Researcher: The target is a bacterial Dabb family protein, or possibly one domain of it: MKKIVGCMLLIAIISVNAKAQSVNKQLKHVVLFGWKAGADSAAISRVVTAFKALPKQINTIKSFEWGVNNSPEHLNQGLTHCFVLTFDSEKDRDAYLVNPAHKAFTQLLPDIMEKVTVVDYWVEK

The starting design is a nanobody: QVQLVESGGGLVQAGGSLRLSCAASGRTSSIFLMGWFRQAPGKEREFVAVVNKFANSTDYAHSVKGRFTISRDNAKNTVYLQMNSLKPEDTAVYYCAVVEGLGAYTYADYWGQGTQVTVSS

Modelled complex:
């Protein structure tokens, strides 16, 4: 239910009394990986498994999805695995980045990762 | 597991230049971010500059943008800080610092011993 603030008090609720009427923004954290030639498929699977486990270990992650590129346009530039995380704020994203579970996960990458691209953005509209 | 050795500090007059170097040894394949922090007497340590593993993205503290340039030689596992147009406010101990794996450069996993930079007016 939305409040319309005019010159008089119409409304409504949620109650949202002077309680936080923040705009409910979503901060997306998009990570794409490309792997070294000849990278061990079991090692790649361990990375995927460890990344998928982070939402249970780090409660600031509000949503998590991932997949392997299947675009027929051939514009992925060698990036094959895409992960999309959602945070409520930059503070929550920043806490995720320094969390020990995140740190441990990233230690799986140096020997097999050739490329990484990271894009963070506020969802518009 | 990673050792960092800084060099290139010293005394310089305002408006002068210095080039700092930091060579990494040990388990260097895990290093993703390399760069510099500094600490002036009586102040907190502050971020100066960082470069990523691929040498294709850098960031700088606002106070040094346009005057300092960070670069990285991955064949030598060495990061450089070219400091131009130095000011007395740049006087500090400069620390080489690295982050293993992906992460933000708000902390570091390994630190060098520091090298003193003194800028006289």
């Amino acid at each position: 239910m939305k409040k319309i603030v005019g010159c008089m008090l119409l409304i409504a609720i949620i109650s949202v009394n002077a309680k936080a009427q923040s705009v409910n923004k979503q901060l997306k954290h998009v990570v794409l990986f490309g792997w070294k030639a000849g990278a061990d498929s079991a090692a790649i699977s361990r990375v995927v498994t460890a990344f998928k486990a982070l939402p249970k270990q780090i409660n600031t992650i509000k949503s998590f999805e991932w997949g392997v590129n299947n675009s027929p346009e051939h514009l992925n530039q060698g990036l094959t695995h895409c992960f999309v995380l959602t945070f409520d704020s930059e503070k929550d994203r920043d806490a995720y980045l320094v969390n020990p579970a995140h740190k441990a996960f990233t230690q799986l990458l140096p020997d097999i990762m050739e490329k990484v691209t990271v894009v963070d953005y506020w969802v518009e509209k | 597991q990673v050792q960092l050795v800084e060099s290139g500090g010293g005394l310089v007059q305002a408006g002068g230049s210095l080039r700092l170097s930091c060579a990494a040894s040990g388990r260097t394949s895990s290093i993703f971010l390399m760069g510099w922090f500094r600490q002036a007497p009586g102040k907190e340590r502050e971020f100066v500059a960082v470069v990523n593993k691929f040498a294709n993205s850098t960031d700088y503290a606002h106070s040094v943008k346009g005057r300092f340039t960070i670069s990285r030689d991955n064949a030598k596992n060495t990061v450089y800080l070219q400091m131009n147009s130095l000011k007395p406010e740049d006087t500090a101990v400069y620390y080489c610092a690295v982050v293993e794996g992906l992460g933000a450069y708000t902390y570091a996993d390994y630190w060098g011993q520091g090298t003193q930079v003194t800028v006289s007016s």

Where does it sit?

Modeller: All structures and binding effects here come from computation rather than experiment. With each chain numbered sequentially, without an antibody scheme, the target site spans helical residues from R93 to L109, loop residues P110 and M113, and strand residues including F33 and V116. The nanobody approaches with all three CDR loops.

Researcher: What does A55G do in the binder's CDR2?

Modeller: A55 has no lasting contact with the target. Even so, predicted binding is reduced, and the mutant cannot be placed reliably. Contacts don't explain this, though glycine may loosen the loop next to binder F54, which rests on target V116.

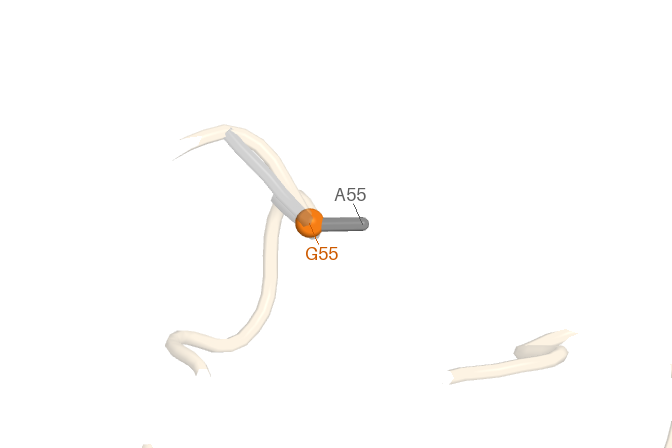
A55G laid onto the earlier pose, with old side chains gray, new ones orange and target residues blue, though none is close enough to draw here. In every panel, a dashed line is a polar contact in that particular model; the text follows the consensus of the predictions, so the two can differ.

Researcher: What about E100V+T106Y+Y107V in CDR3?

Modeller: Binder E100 hydrogen-bonds through its backbone to target K103. Binder T106 only grazes target V98, while binder Y107 lies against V98 and hydrogen-bonds to K103. The combination is predicted to boost binding greatly, and it becomes the working design.

V100 keeps the backbone bond, Y106 lies against target D94 and hydrogen-bonds to it, and V107 retains only the V98 contact. Binder L102 loses touch with target V116. Tyrosine's longer reach and valine's fit against another valine may both help, but no single mutation can take the credit.

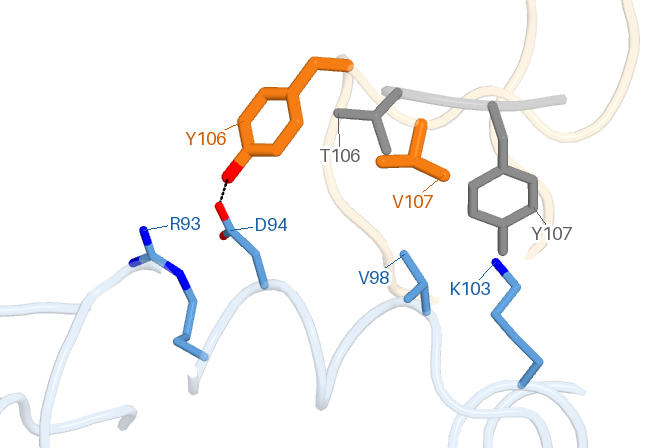
T106Y and Y107V with target R93, D94, V98 and K103.

Researcher: Suppose the new valine changes again, with V100G?

Modeller: Binder V100 contacts target K103 through its backbone, which glycine could also offer. The predicted effect is strongly negative, and no dependable pose emerges. Glycine's flexibility may let that backbone drift out of position.

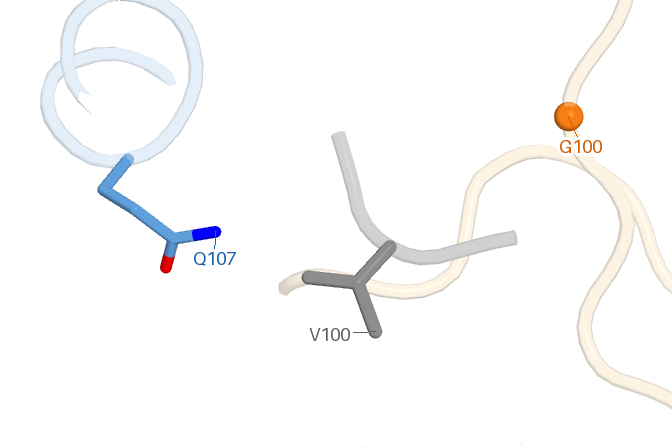
V100G laid onto the earlier pose, near target Q107.

Researcher: How does L102T fare?

Modeller: Binder L102 nestles among target F33, T106 and L109, a largely hydrophobic patch where strand meets helix. Predicted binding is sharply reduced, leaving the placement uncertain. Threonine is shorter and carries a hydroxyl, so it probably fills that space poorly and brings a polar group into greasy surroundings.

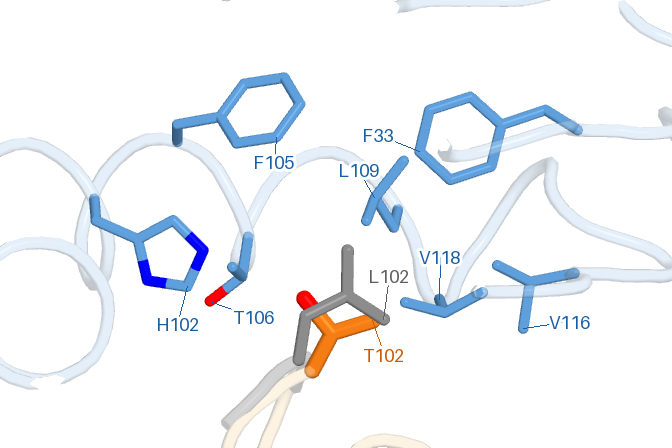
L102T with target F33, H102, F105, T106, L109, V116 and V118.

Researcher: And its neighbour, with G101L?

Modeller: Binder G101 just brushes target T106. Leucine is predicted to diminish binding severely, with no trustworthy pose. There may be little room beside the helix, or the loop may need a backbone turn that glycine adopts more easily.

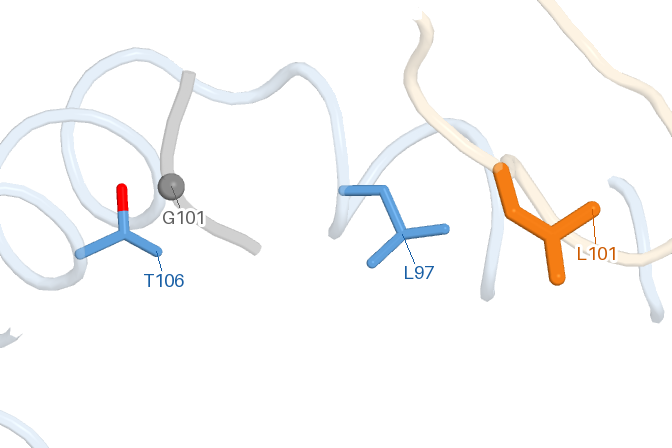
G101L laid onto the earlier pose, with target L97 and T106.

Researcher: What happens with D109T?

Modeller: Binder D109 forms a salt bridge with target K103. The predicted effect is heavily negative, and the mutant has no convincing placement. Neutral threonine cannot balance the lysine's positive charge, which is the likely cost.

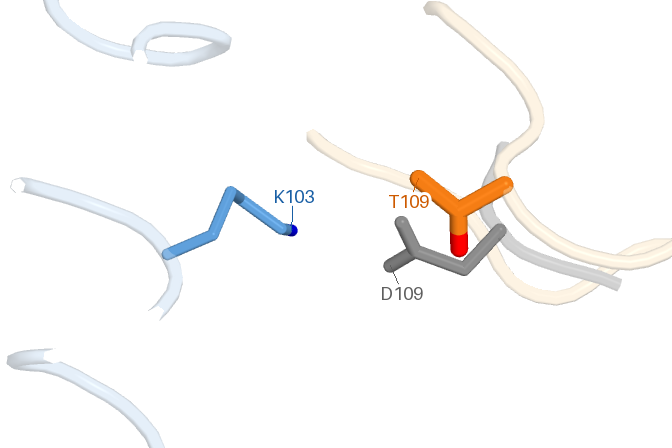
D109T laid onto the earlier pose, with target K103.

Researcher: Back at binder position 100, what does V100A give?

Modeller: It trims the valine whose backbone bonds to target K103 down to a methyl side chain. Predicted binding is again greatly reduced, without a reliable pose. Glycine's flexibility therefore seems an incomplete explanation. Both glutamate and valine support the backbone bond, so some side-chain bulk may help shape CDR3.

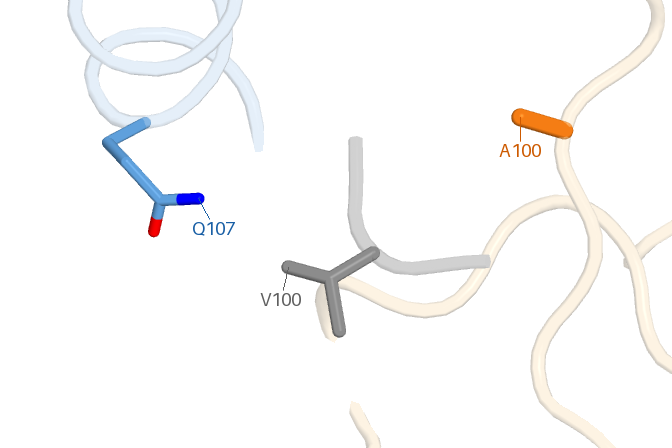
V100A laid onto the earlier pose, near target Q107.

Researcher: What about A108P?

Modeller: Binder A108 sits between V107 and D109 and makes no sustained target contact. Predicted binding is improved, so P108 joins the working design. Proline makes no sustained contact either, leaving the gain unexplained by the interface itself. Its ring restricts the backbone and may hold those two neighbours ready for the target.

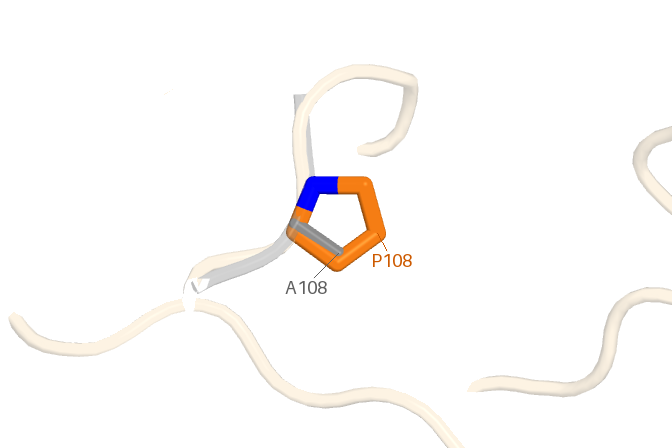
A108P, with no target residue near enough to draw.

Researcher: Moving to CDR1 and CDR2, how does R27L+S29W+K53R compare?

Modeller: In the working design, binder R27 hydrogen-bonds to target Q107, while binder S29 and K53 lightly touch target P110 and M113, respectively. The set is predicted to diminish binding substantially.

W29 lies against P110, but neither L27 nor R53 holds a contact. Binder F32 loses target L109 and the V100 backbone bond to K103 disappears, although binder L102 regains target V116. Leucine cannot replace arginine's side-chain hydrogen bond, and tryptophan may nudge the loops, but their effects cannot be separated from that of K53R.

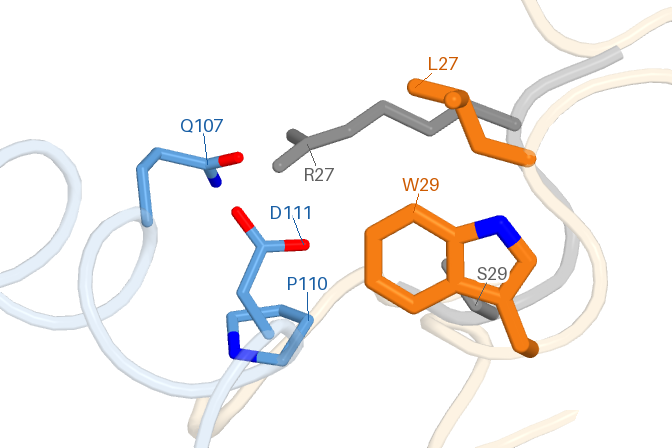
R27L and S29W with target Q107, P110 and D111.

Researcher: And D109N?

Modeller: This replaces the binder aspartate paired with target K103 by an amide of similar shape. The predicted effect is strongly negative. N109 makes only glancing contact with the lysine, and the V100 backbone bond goes too. Taken with D109T, this suggests that the charge matters, perhaps by positioning K103 for both interactions.

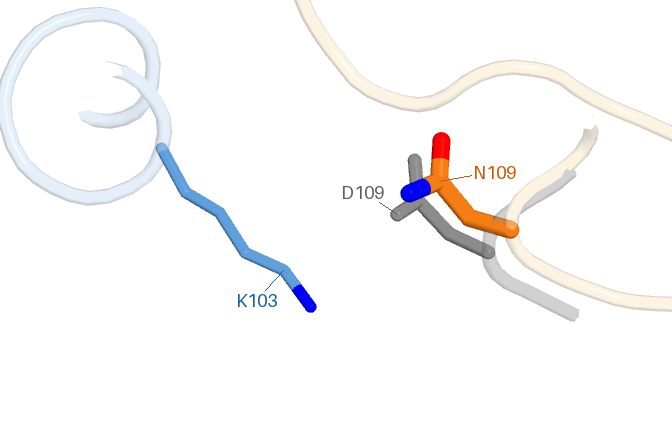
D109N with target K103.

Researcher: What comes of S30Y+F32E+F54L?

Modeller: Binder S30 skims target P110, binder F32 rests against target L109 and M113, and binder F54 covers target V116. Predicted binding is reduced by a wide margin.

The nanobody shifts. Y30 meets P110 and hydrogen-bonds to target D111, but E32 hardly reaches M113, L54 has no persistent contact, and the V100 backbone bond is lost. Removing two aromatic rings and putting a charge beside hydrophobic residues plausibly outweighs the new contacts, though the individual costs are unknown.

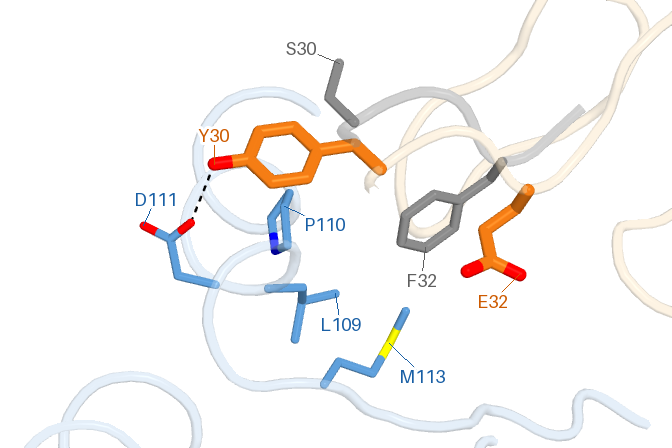
S30Y and F32E with target L109, P110, D111 and M113.

Researcher: How about S29A+Y106G+V107G?

Modeller: Binder S29 has slight contact with target P110. Binder Y106 leans on and hydrogen-bonds to target D94, and binder V107 sits against target V98. Together these mutations are predicted to diminish binding markedly, and no reliable pose remains. Consecutive glycines remove both side chains facing that helix and may slacken CDR3, though S29A could also contribute.

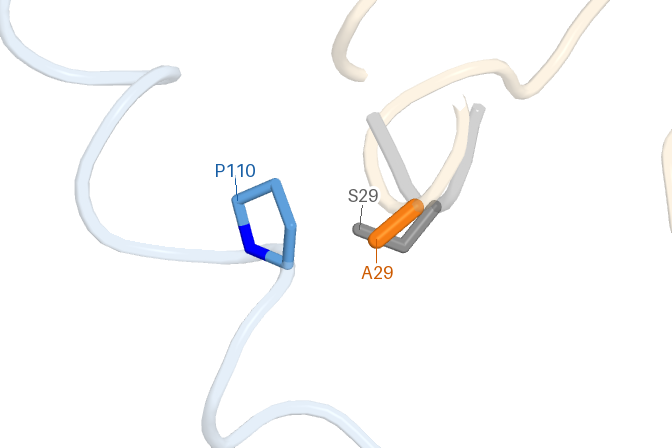
S29A laid onto the earlier pose, with target P110.

Researcher: What does S30G do alone?

Modeller: Binder S30 is only marginally in contact with target P110. The predicted effect is negative. Glycine keeps the same faint contact, so the contacts offer no explanation. A more flexible CDR1 is one possibility.

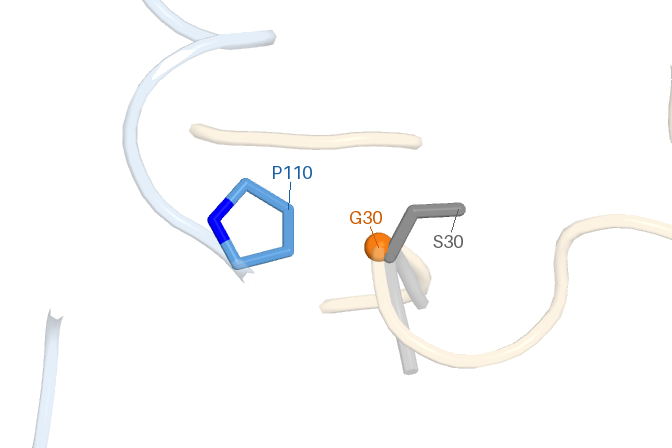
S30G with target P110.

Researcher: And combined, as S30G+Y106D+V107E?

Modeller: Besides the serine near target P110, this replaces the binder tyrosine at target D94 and the binder valine at target V98. Predicted binding is greatly reduced, and the placement becomes uncertain. The drop exceeds that for S30G alone, implicating the acidic pair. Aspartate would probably repel D94, and glutamate is a poor partner for hydrophobic V98.

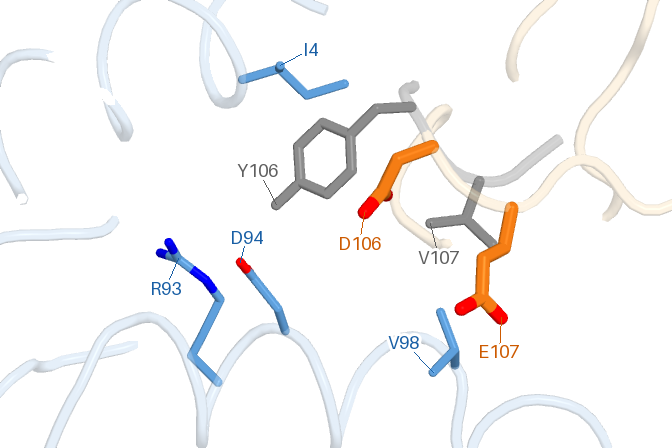
Y106D and V107E with target I4, R93, D94 and V98.

Researcher: What is the effect of F32I?

Modeller: Binder F32 spans target L109 and M113. Isoleucine is also hydrophobic, and it is predicted to diminish binding considerably. I32 only grazes M113, and although binder L102 picks up target V116, that does not compensate. The broad ring probably reaches across this surface in a way the shorter, branched side chain cannot.

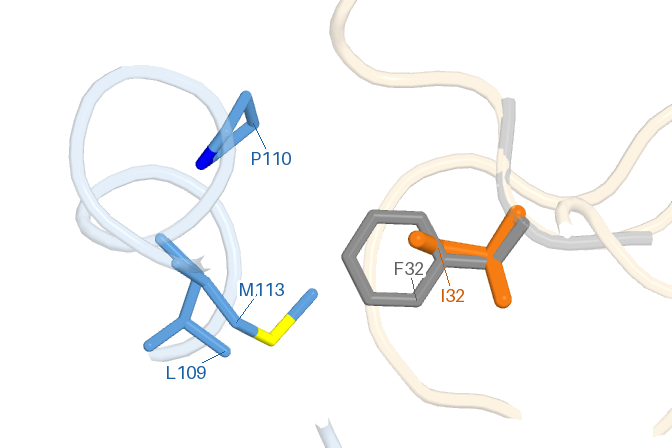
F32I with target L109, P110 and M113.

Researcher: How does Y106W compare?

Modeller: Binder Y106 gives target D94 both surface contact and a hydrogen bond. With tryptophan, the predicted effect is strongly negative. W106 lies against target D94 and V98 but makes no hydrogen bond to D94. Binder R27 gains a salt bridge with target D111, while binder F32 loses target L109. The missing hydroxyl may matter, and the larger ring may disturb the fit elsewhere.

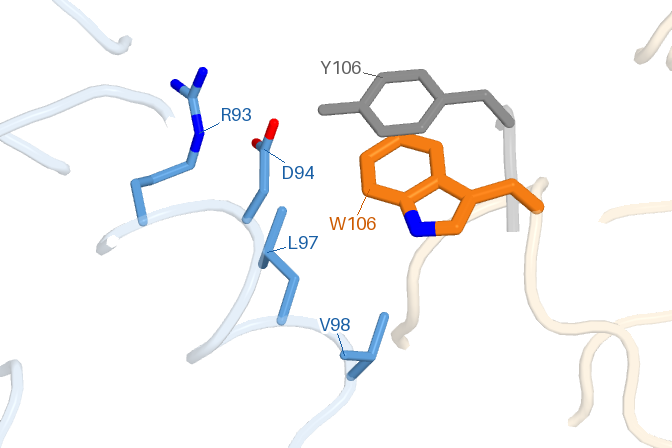
Y106W with target R93, D94, L97 and V98.

Researcher: Which design comes out best overall?

Modeller: The one carrying E100V+T106Y+Y107V+A108P: QVQLVESGGGLVQAGGSLRLSCAASGRTSSIFLMGWFRQAPGKEREFVAVVNKFANSTDYAHSVKGRFTISRDNAKNTVYLQMNSLKPEDTAVYYCAVVVGLGAYYVPDYWGQGTQVTVSS

Its predicted binding is much improved over the start, though confidence in the modelled interface is only moderate.

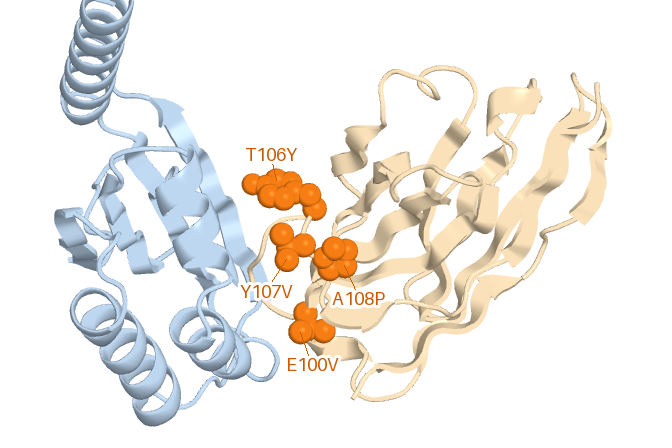
The final complex, with the target pale blue, the binder pale orange and side chains that differ from the start as orange spheres.

Researcher: So what does this target want from a binder?

Modeller: The predictions favor hydrophobic coverage alongside well-placed polar contacts. On the hydrophobic side, that means leucine at binder 102 against target F33, T106 and L109, and phenylalanine at binder 32 across target L109 and M113. Target K103 is best served by a negative charge at binder 109 and a backbone bond from position 100, where valine does far better than alanine or glycine. At target D94, tyrosine at binder 106 is preferred over tryptophan.

Binder V107 at target V98, F54 at target V116 and R27 at target Q107 complete the interface, though none is changed in isolation. Loop shape also seems to count, with glycine favored at binder 101 and proline at 108.

The predictions argue against glycine at binder 30 or 55, a pair of acids facing target D94 and V98, neutralizing binder D109, and shrinking binder F32 or L102. They also caution against gaining contacts at the edge of the site at the expense of these established ones.